User: The target is a Rhodococcus GGDEF domain-containing protein: MLVPTILMASLRSSVTAMTARLVDLADTDPLTGLLNRRGLTARVTVMLDQACSFDVSLQACLVDIDHFKSVDDDFGHAIGDDVLVEVAATLHAVAGPDAVVARLGGEEFPVLGLVPSMGGVEGNRTGETRLRKCSPNHCPG

The starting 79-residue minibinder is: PRLYILPRRIKNGRRLFIMQNDDGTYSVMMIDPDGRVTTLETFDSEEDAIAALERYAAEMDEDDGGPPIFVPLRVRPLL

Here is the predicted structure of the unmutated complex.
Amino acid sequence: MLVPTILMASLRSSVTAMTARLVDLADTDPLTGLLNRRGLTARVTVMLDQACSFDVSLQACLVDIDHFKSVDDDFGHAIGDDVLVEVAATLHAVAGPDAVVARLGGEEFPVLGLVPSMGGVEGNRTGETRLRKCSPNHCPG
Amino acid sequence: PRLYILPRRIKNGRRLFIMQNDDGTYSVMMIDPDGRVTTLETFDSEEDAIAALERYAAEMDEDDGGPPIFVPLRVRPLL
């Protein structure tokens, strides 16, 4: 009968949605909405797997705010938090929808992206620097 | 790269900032609510870019966030 099947699909959908929300809470920085260290680690694992599977390279850089402590000292903690929020929003927007941006250590923002392995002709993601290729084109198998 | 931000949000979900370009010019840029980044105007002078940022902020939503804050960013590779 279709009624039990529809009910189980609805329950499965609700549990999936709740699990995703719990993962978000554990993996995101509450101030900026970016990934925290835990969320970044999970996404790096996925990105490395993608790099191997799709012949793309992982690029990563670290963006930090020079003298951020001076902002807190000069303007107070509330303004310092506003600066962090605005930097996070700017990096997220400039890096693009396919990039991963996180916040670590208060004022450090890793930015990661996948670029084609064929020499990086399209490596124009802002804030990123070229890194060593994480996956050669010659995976055995 | 040098970044100037408005520490208070603009009401309609837009964000304005200044980023220094590689050639030393300064671009006043906007982030749309859907995340798209648009360059509004580019200047040779930092002062002109800051004045323009304040002008654009007043035109869009006049949220009184005070003057822009200089946020010097440092970018370094991971590895």
């Amino acid at each position: 009968m279709l009624v039990p099947t529809i009910l189980m699909a609805s329950l499965r959908s609700s549990v999936t949605a709740m699990t995703a929300r719990l993962v978000d809470l554990a993996d995101t920085d509450p101030l900026t909405g970016l990934l925290n260290r835990r969320g970044l680690t999970a996404r790096v694992t996925v990105m490395l797997d993608q790099a191997c599977s799709f012949d793309v390279s992982l690029q990563a850089c670290l963006v930090d705010i020079d003298h951020f402590k001076s902002v807190d000292d000069d303007f107070g903690h509330a303004i310092g938090d506003d600066v962090l929020v605005e930097v996070a929003a700017t990096l997220h927007a400039v890096a693009g929808p396919d990039a991963v941006v996180a916040r670590l250590g208060g004022e450090e923002f890793p930015v990661l992206g996948l670029v084609p392995s064929m020499g990086g002709v399209e490596g124009n993601r802002t804030g990123e620097t070229r890194l060593r290729k994480c996956s050669p084109n010659h995976c055995p198998g | 790269p040098r970044l100037y931000i408005l520490p208070r949000r603009i009401k309609n979900g837009r964000r304005l900032f200044i980023m220094q370009n590689d050639d030393g010019t300064y671009s006043v840029m906007m982030i749309d609510p859907d995340g798209r980044v648009t360059t509004l105007e580019t200047f040779d002078s930092e002062e002109d870019a800051i004045a323009a940022l304040e002008r654009y902020a007043a035109e869009m939503d006049e949220d009184d966030g005070g003057p822009p804050i200089f946020v010097p960013l440092r970018v370094r590779p991971l590895l």

Where do they meet?

Advisor: The binder's fifth strand pairs with target Ala60 to Asp66, while its other strands cover the target helix around Val83 to Val94. All structures and binding outcomes here are computed, not measured.

User: What's the binding outcome of the binder substitutions P1S+P7A+G66R?

Advisor: No meaningful shift is predicted, so the starting design stays. Loop residue Ala7 gains contact with target Val83, while binder Val37 leaves target Ala93. Positions 1 and 66 make no lasting contact.

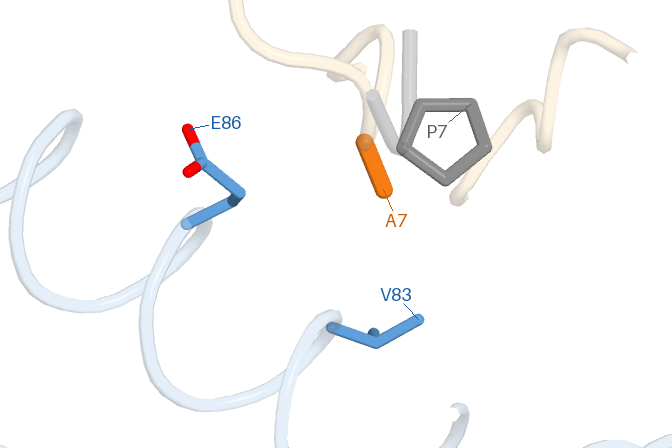
P7A near target Val83 and Glu86, with the old side chain gray, the new orange and the target blue. Dashes in these pictures mark polar contacts in a single prediction; the description keeps to bonds found in a majority of the models.

User: Does L6H+I31P+I69S outperform the start?

Advisor: No, it is predicted to underperform badly, with no reliable pose. Binder Ile31 had covered target Thr90 and Ala93, and binder Ile69 target Val83. Proline may also distort the third strand.

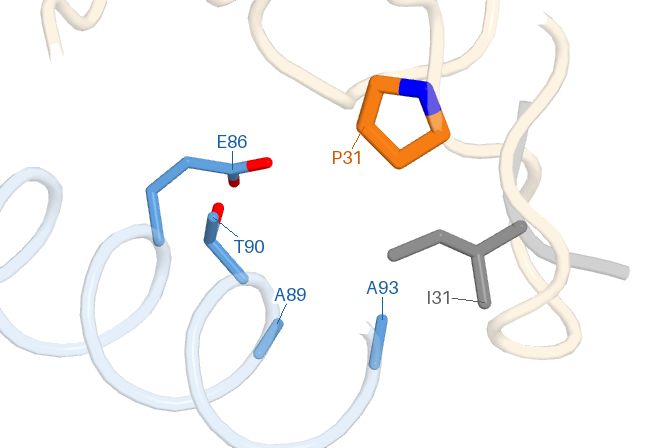
I31P near target Thr90 and Ala93.

User: Does L73K+V75E+L79M hurt binding?

Advisor: Yes, severely in the prediction, leaving placement uncertain. Binder Leu73 and Val75 had covered target Cys61, Val63, Ile65 and Val87, a nonpolar patch where burying charges is probably costly.

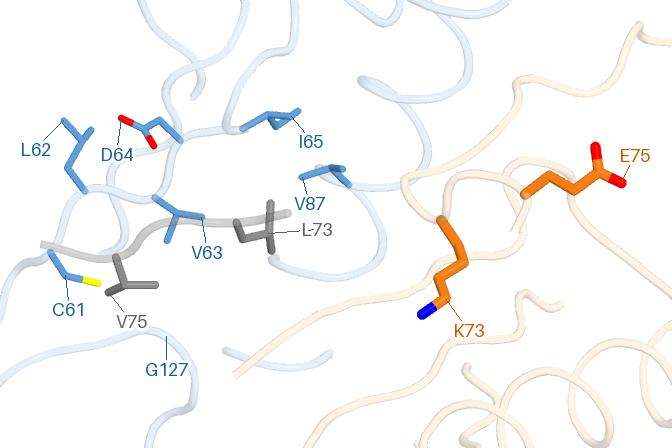
L73K+V75E near target Cys61, Val63 and Ile65.

User: Does I5A+R15M+P72V bind less or more avidly?

Advisor: Far less avidly, as modelled, and no convincing complex forms. Methionine cannot keep binder Arg15's salt bridge to target Glu86, which binder Ile5 also touched. Binder Pro72 had rested against target Asp66.

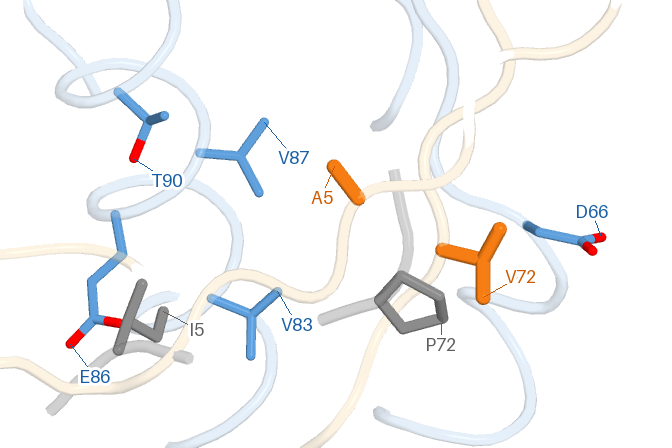
P72V+I5A near target Asp66 and Glu86.

User: Does I5V+R15P+L73A bring stronger binding?

Advisor: No, predicted binding weakens greatly, with no dependable pose. The Arg15 charge goes again, and Ala73 is probably too small to cover target Val63, Ile65 and Val87.

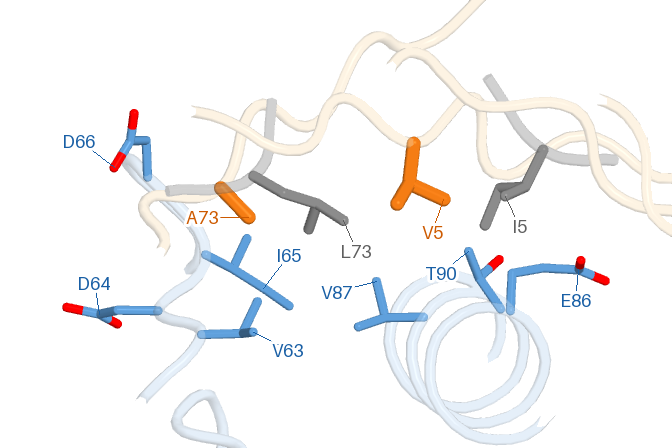
L73A+I5V near target Val63, Ile65 and Glu86.

User: What's the outcome of P1S+R9P+R74N?

Advisor: A large predicted improvement, making this the best design so far. Binder Asn74 keeps the backbone hydrogen bond to target Asp64 but gives up arginine's salt bridge to target Asp66. Binder Val71 shifts from target Val83 to Val87, while Ser1 and Pro9 make little or no contact. These contacts don't explain the gain.

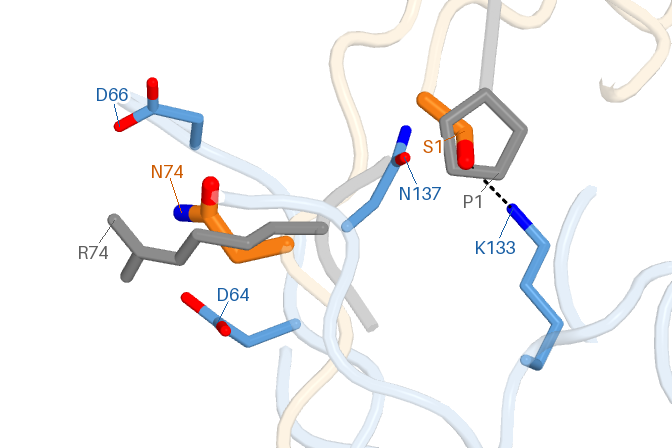
R74N+P1S with target Asp64 and Asp66.

User: Does adding Q20E+G66R+R76H outperform that design?

Advisor: No, it is predicted to fall far short. Binder His76 keeps its backbone bond to target Leu62 but trades packing there for a hydrogen bond to target Asp64. Binder Glu20 reaches target Lys133, and helix contacts rearrange. Extra hydrogen bonds apparently guarantee little.

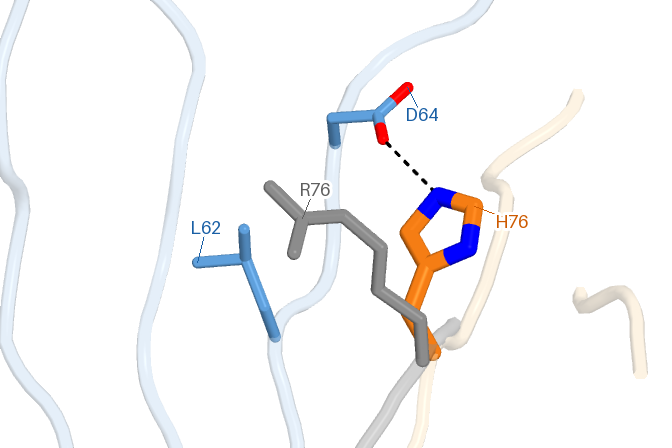
R76H near target Leu62 and Asp64.

User: Does R15T+P72A+L78F hurt binding?

Advisor: Yes, predicted binding drops sharply, with no settled pose. The salt bridge to target Glu86 and the rigid Pro72 ring both go, and phenylalanine may fit poorly where binder Leu78 met target Ala60 to Leu62.

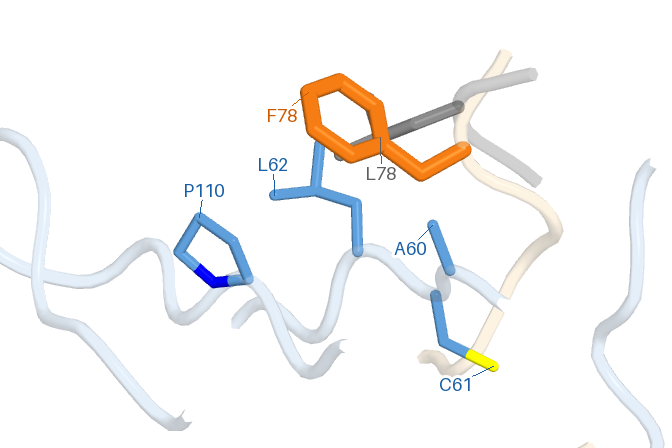
L78F near target Ala60, Cys61 and Leu62.

User: Does I5V+F70L+N74H bind less or more avidly?

Advisor: Much less avidly, by prediction. Binder His74 retains the backbone bond, Val5 shifts along the target helix, and Leu70 stays clear. Binder Val71 exchanges target Ile65 and Val87 for Val83, possibly loosening the fit.

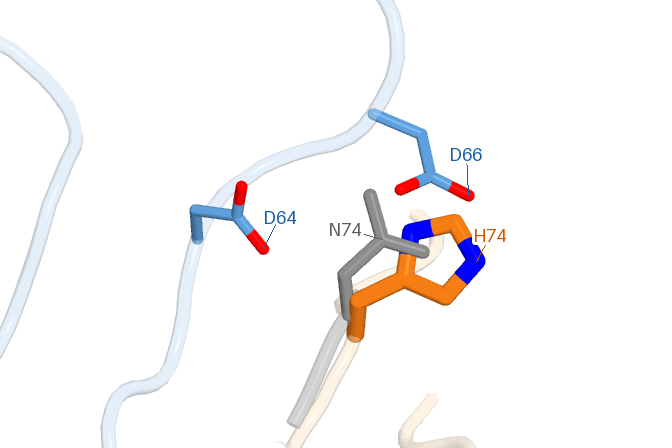
N74H near target Asp64 and Asp66.

User: Does D22E+P77Y+L78W strengthen binding?

Advisor: No, computed binding is far weaker. Binder Trp78 loses target Cys61 and reaches Pro110, while binder Tyr77 moves from target Pro136 to Cys61. Two large rings may crowd this end of the strand.

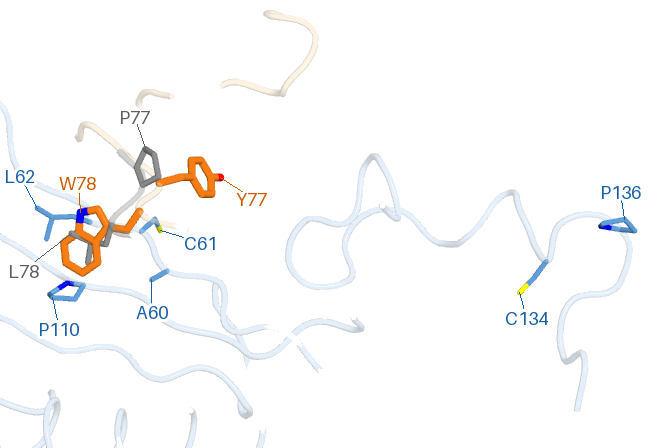
L78W+P77Y near target Cys61, Pro110 and Pro136.

User: What's the outcome of L73F+N74L+L78I?

Advisor: A large predicted reduction. Binder Phe73 keeps target Val63 but loses Ile65, and binder Leu74 puts a nonpolar group beside target Asp64. Either could be costly, while Ile78 retains leucine's contacts.

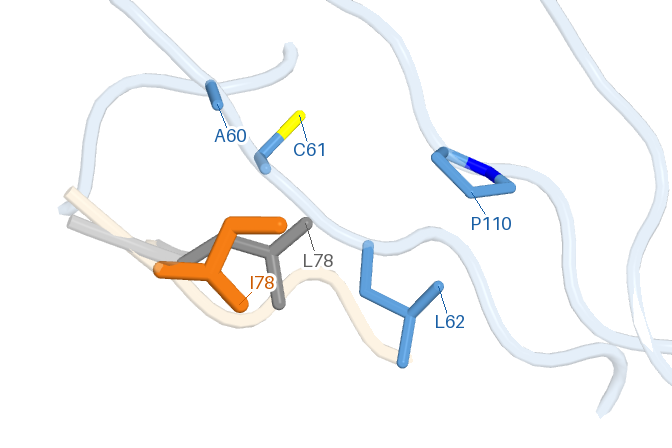
L78I near target Ala60, Cys61 and Leu62.

User: Does S1D+L3F+P7F outperform the best design so far?

Advisor: No, it is modelled as far worse. Binder Phe3 gains target Thr90 and Val94, and binder Phe7 gains target Asp82 and Val83. Contacts with target Ala89 and Ala93 are lost elsewhere, so the rings may displace existing packing.

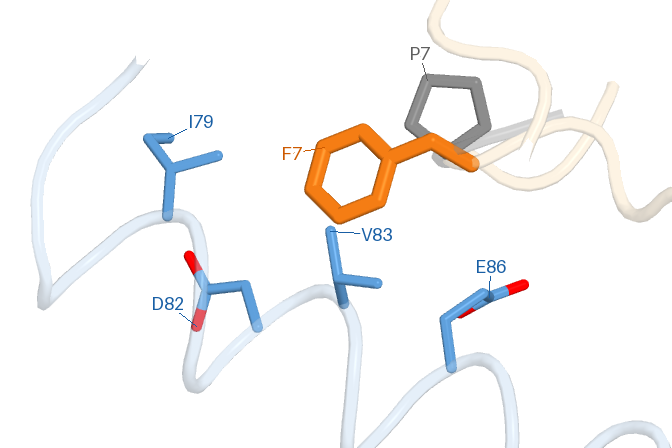
P7F near target Asp82 and Val83.

User: Does F17I+P72E+N74P hurt binding?

Advisor: Yes, heavily in the prediction, and no trustworthy pose emerges. Pro74 lacks the backbone NH used in strand pairing, Glu72 may repel target Asp66, and Ile17 removes a ring from target Thr90 and Val94.

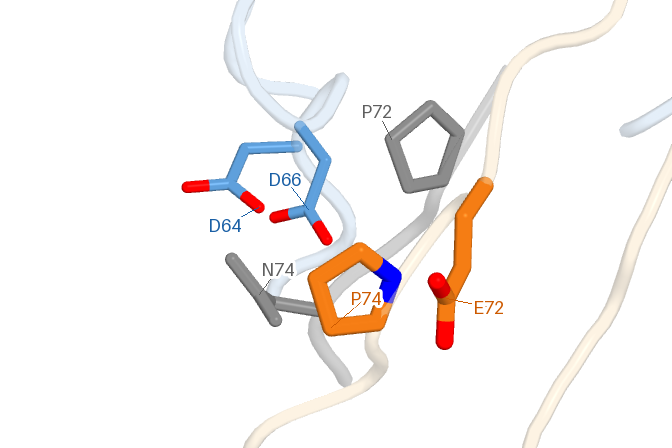
N74P+P72E near target Asp64 and Asp66.

User: Does F17Q+I69V+P72G bind less or more avidly?

Advisor: Far less avidly, as computed, with placement unresolved. Gln17 brings a polar group to the packing site at target Thr90 and Val94, and Gly72 may slacken the strand opposite target Asp66.

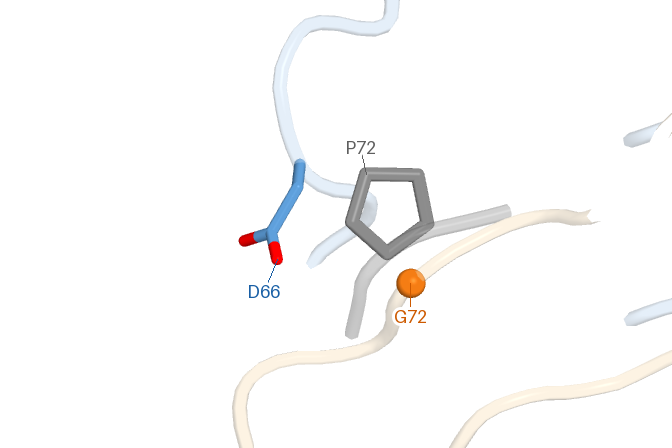
P72G near target Asp66.

User: Does P9R+R15L+R76H bring stronger binding?

Advisor: No, much weaker binding is expected, without a credible pose. Leu15 cannot form the salt bridge to target Glu86, and His76 probably forfeits arginine's packing against target Leu62.

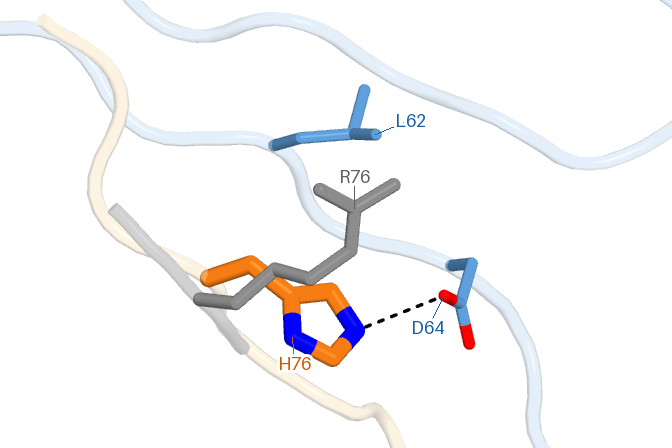
R76H near target Leu62 and Asp64.

User: What's the outcome of L6H+P72G+L73Q?

Advisor: A steep predicted reduction, with no clear docking. Gly72 adds flexibility, and polar Gln73 probably suits target Val63 and Ile65 poorly. Binder Leu6 had only grazed the target.

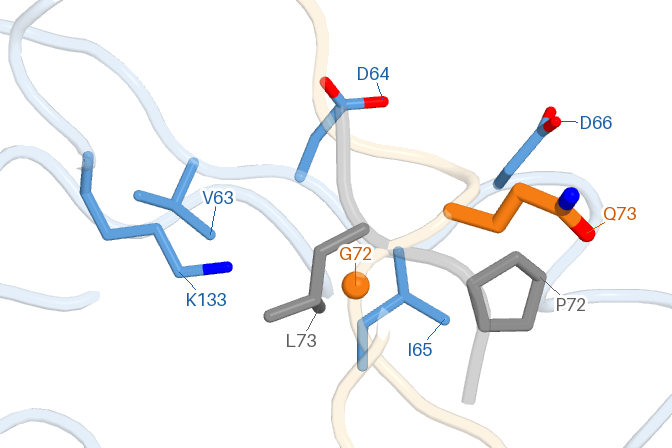
L73Q+P72G near target Val63, Ile65 and Asp66.

User: Does L3M+I10F+V75I outperform the best design so far?

Advisor: Yes, it is predicted to outperform it and takes its place. Flexible Met3 reaches target Leu91, where leucine only skimmed the helix. Binder Ile75 keeps target Cys61 and Val63, perhaps filling that space better, while Phe10 stays clear. Binder Arg2 also gains a salt bridge to target Asp66. No single substitution can be credited.

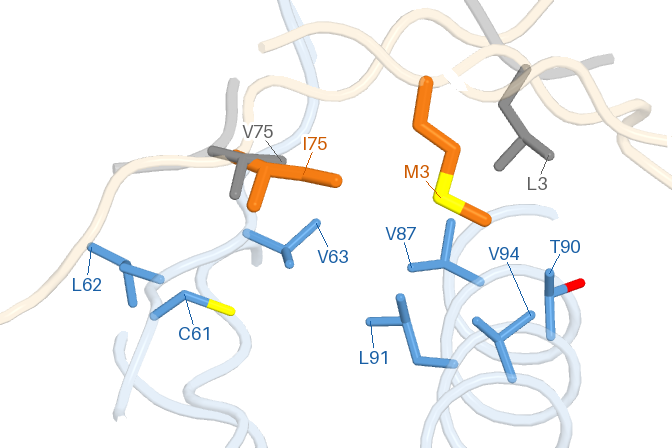
V75I+L3M near target Cys61, Val63 and Leu91.

User: Does Y56F+G66R+R76H hurt that design's binding?

Advisor: Yes, predicted binding suffers. Binder Phe56 and Arg66 stay off the target, while His76 again swaps packing against target Leu62 for a bond to target Asp64, plausibly a poor trade.

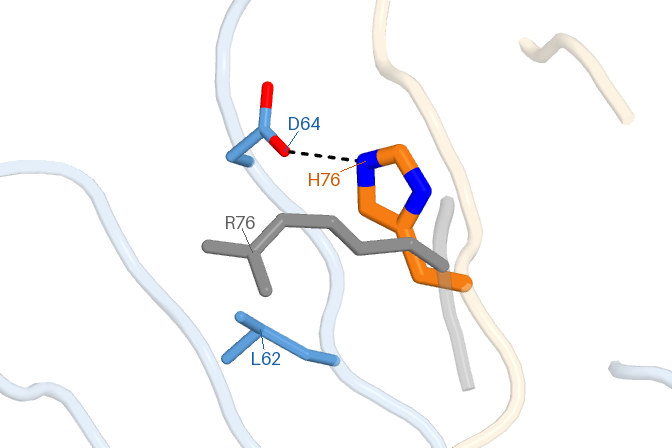
R76H near target Leu62 and Asp64.

User: Does E62P+G66R+R76H bind less or more avidly?

Advisor: Less avidly, as modelled. Binder loop residues Pro62 and Arg66 make no lasting contact, His76 repeats its trade, and packing against target Glu86 is lost. Histidine is a suspect, though never tested alone.

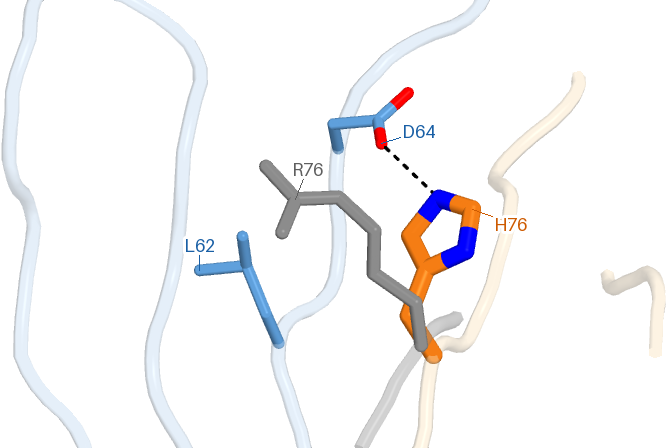
R76H beside target Leu62 and Asp64.

User: Which design is best overall?

Advisor: The one carrying P1S+R9P+R74N and L3M+I10F+V75I, predicted to bind far better than the start, with a confidently modelled interface: SRMYILPRPFKNGRRLFIMQNDDGTYSVMMIDPDGRVTTLETFDSEEDAIAALERYAAEMDEDDGGPPIFVPLNIRPLL

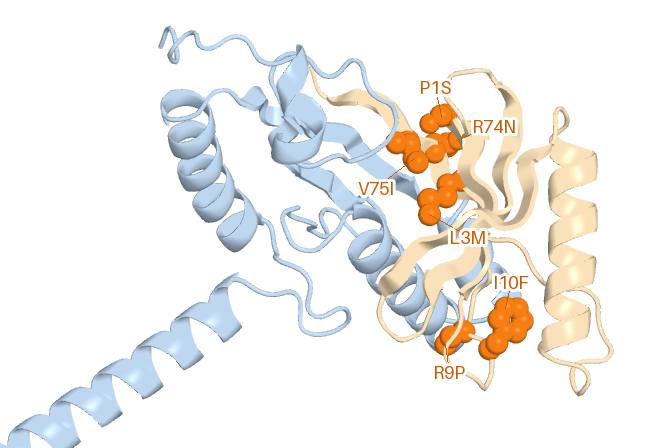
The final complex, with the target pale blue, the binder pale orange and substituted side chains as orange spheres.

User: What does this target want from a binder?

Advisor: The predictions favor a strand whose positions 72, 74, 76 and 78 form backbone hydrogen bonds with target Asp66, Asp64, Leu62 and Ala60, respectively. Along that binder strand, they favor rigid Pro72, small polar Asn74, long Arg76, and aliphatic Leu73, Ile75 and Leu78 against the nonpolar patch.

Over the target helix, they favor hydrophobic binder residues Met3, Ile5, Phe17, Ile31 and Val71. Binder Arg2, Arg8 and Arg15 add salt bridges to target Asp66, Asp82 and Glu86.

Because the substitutions come in groups, the cautions are inferences: avoid polar residues at 73 or 75, aromatics at 73 or 78, histidine at 76, new prolines within strands, and replacing Arg15 or Pro72.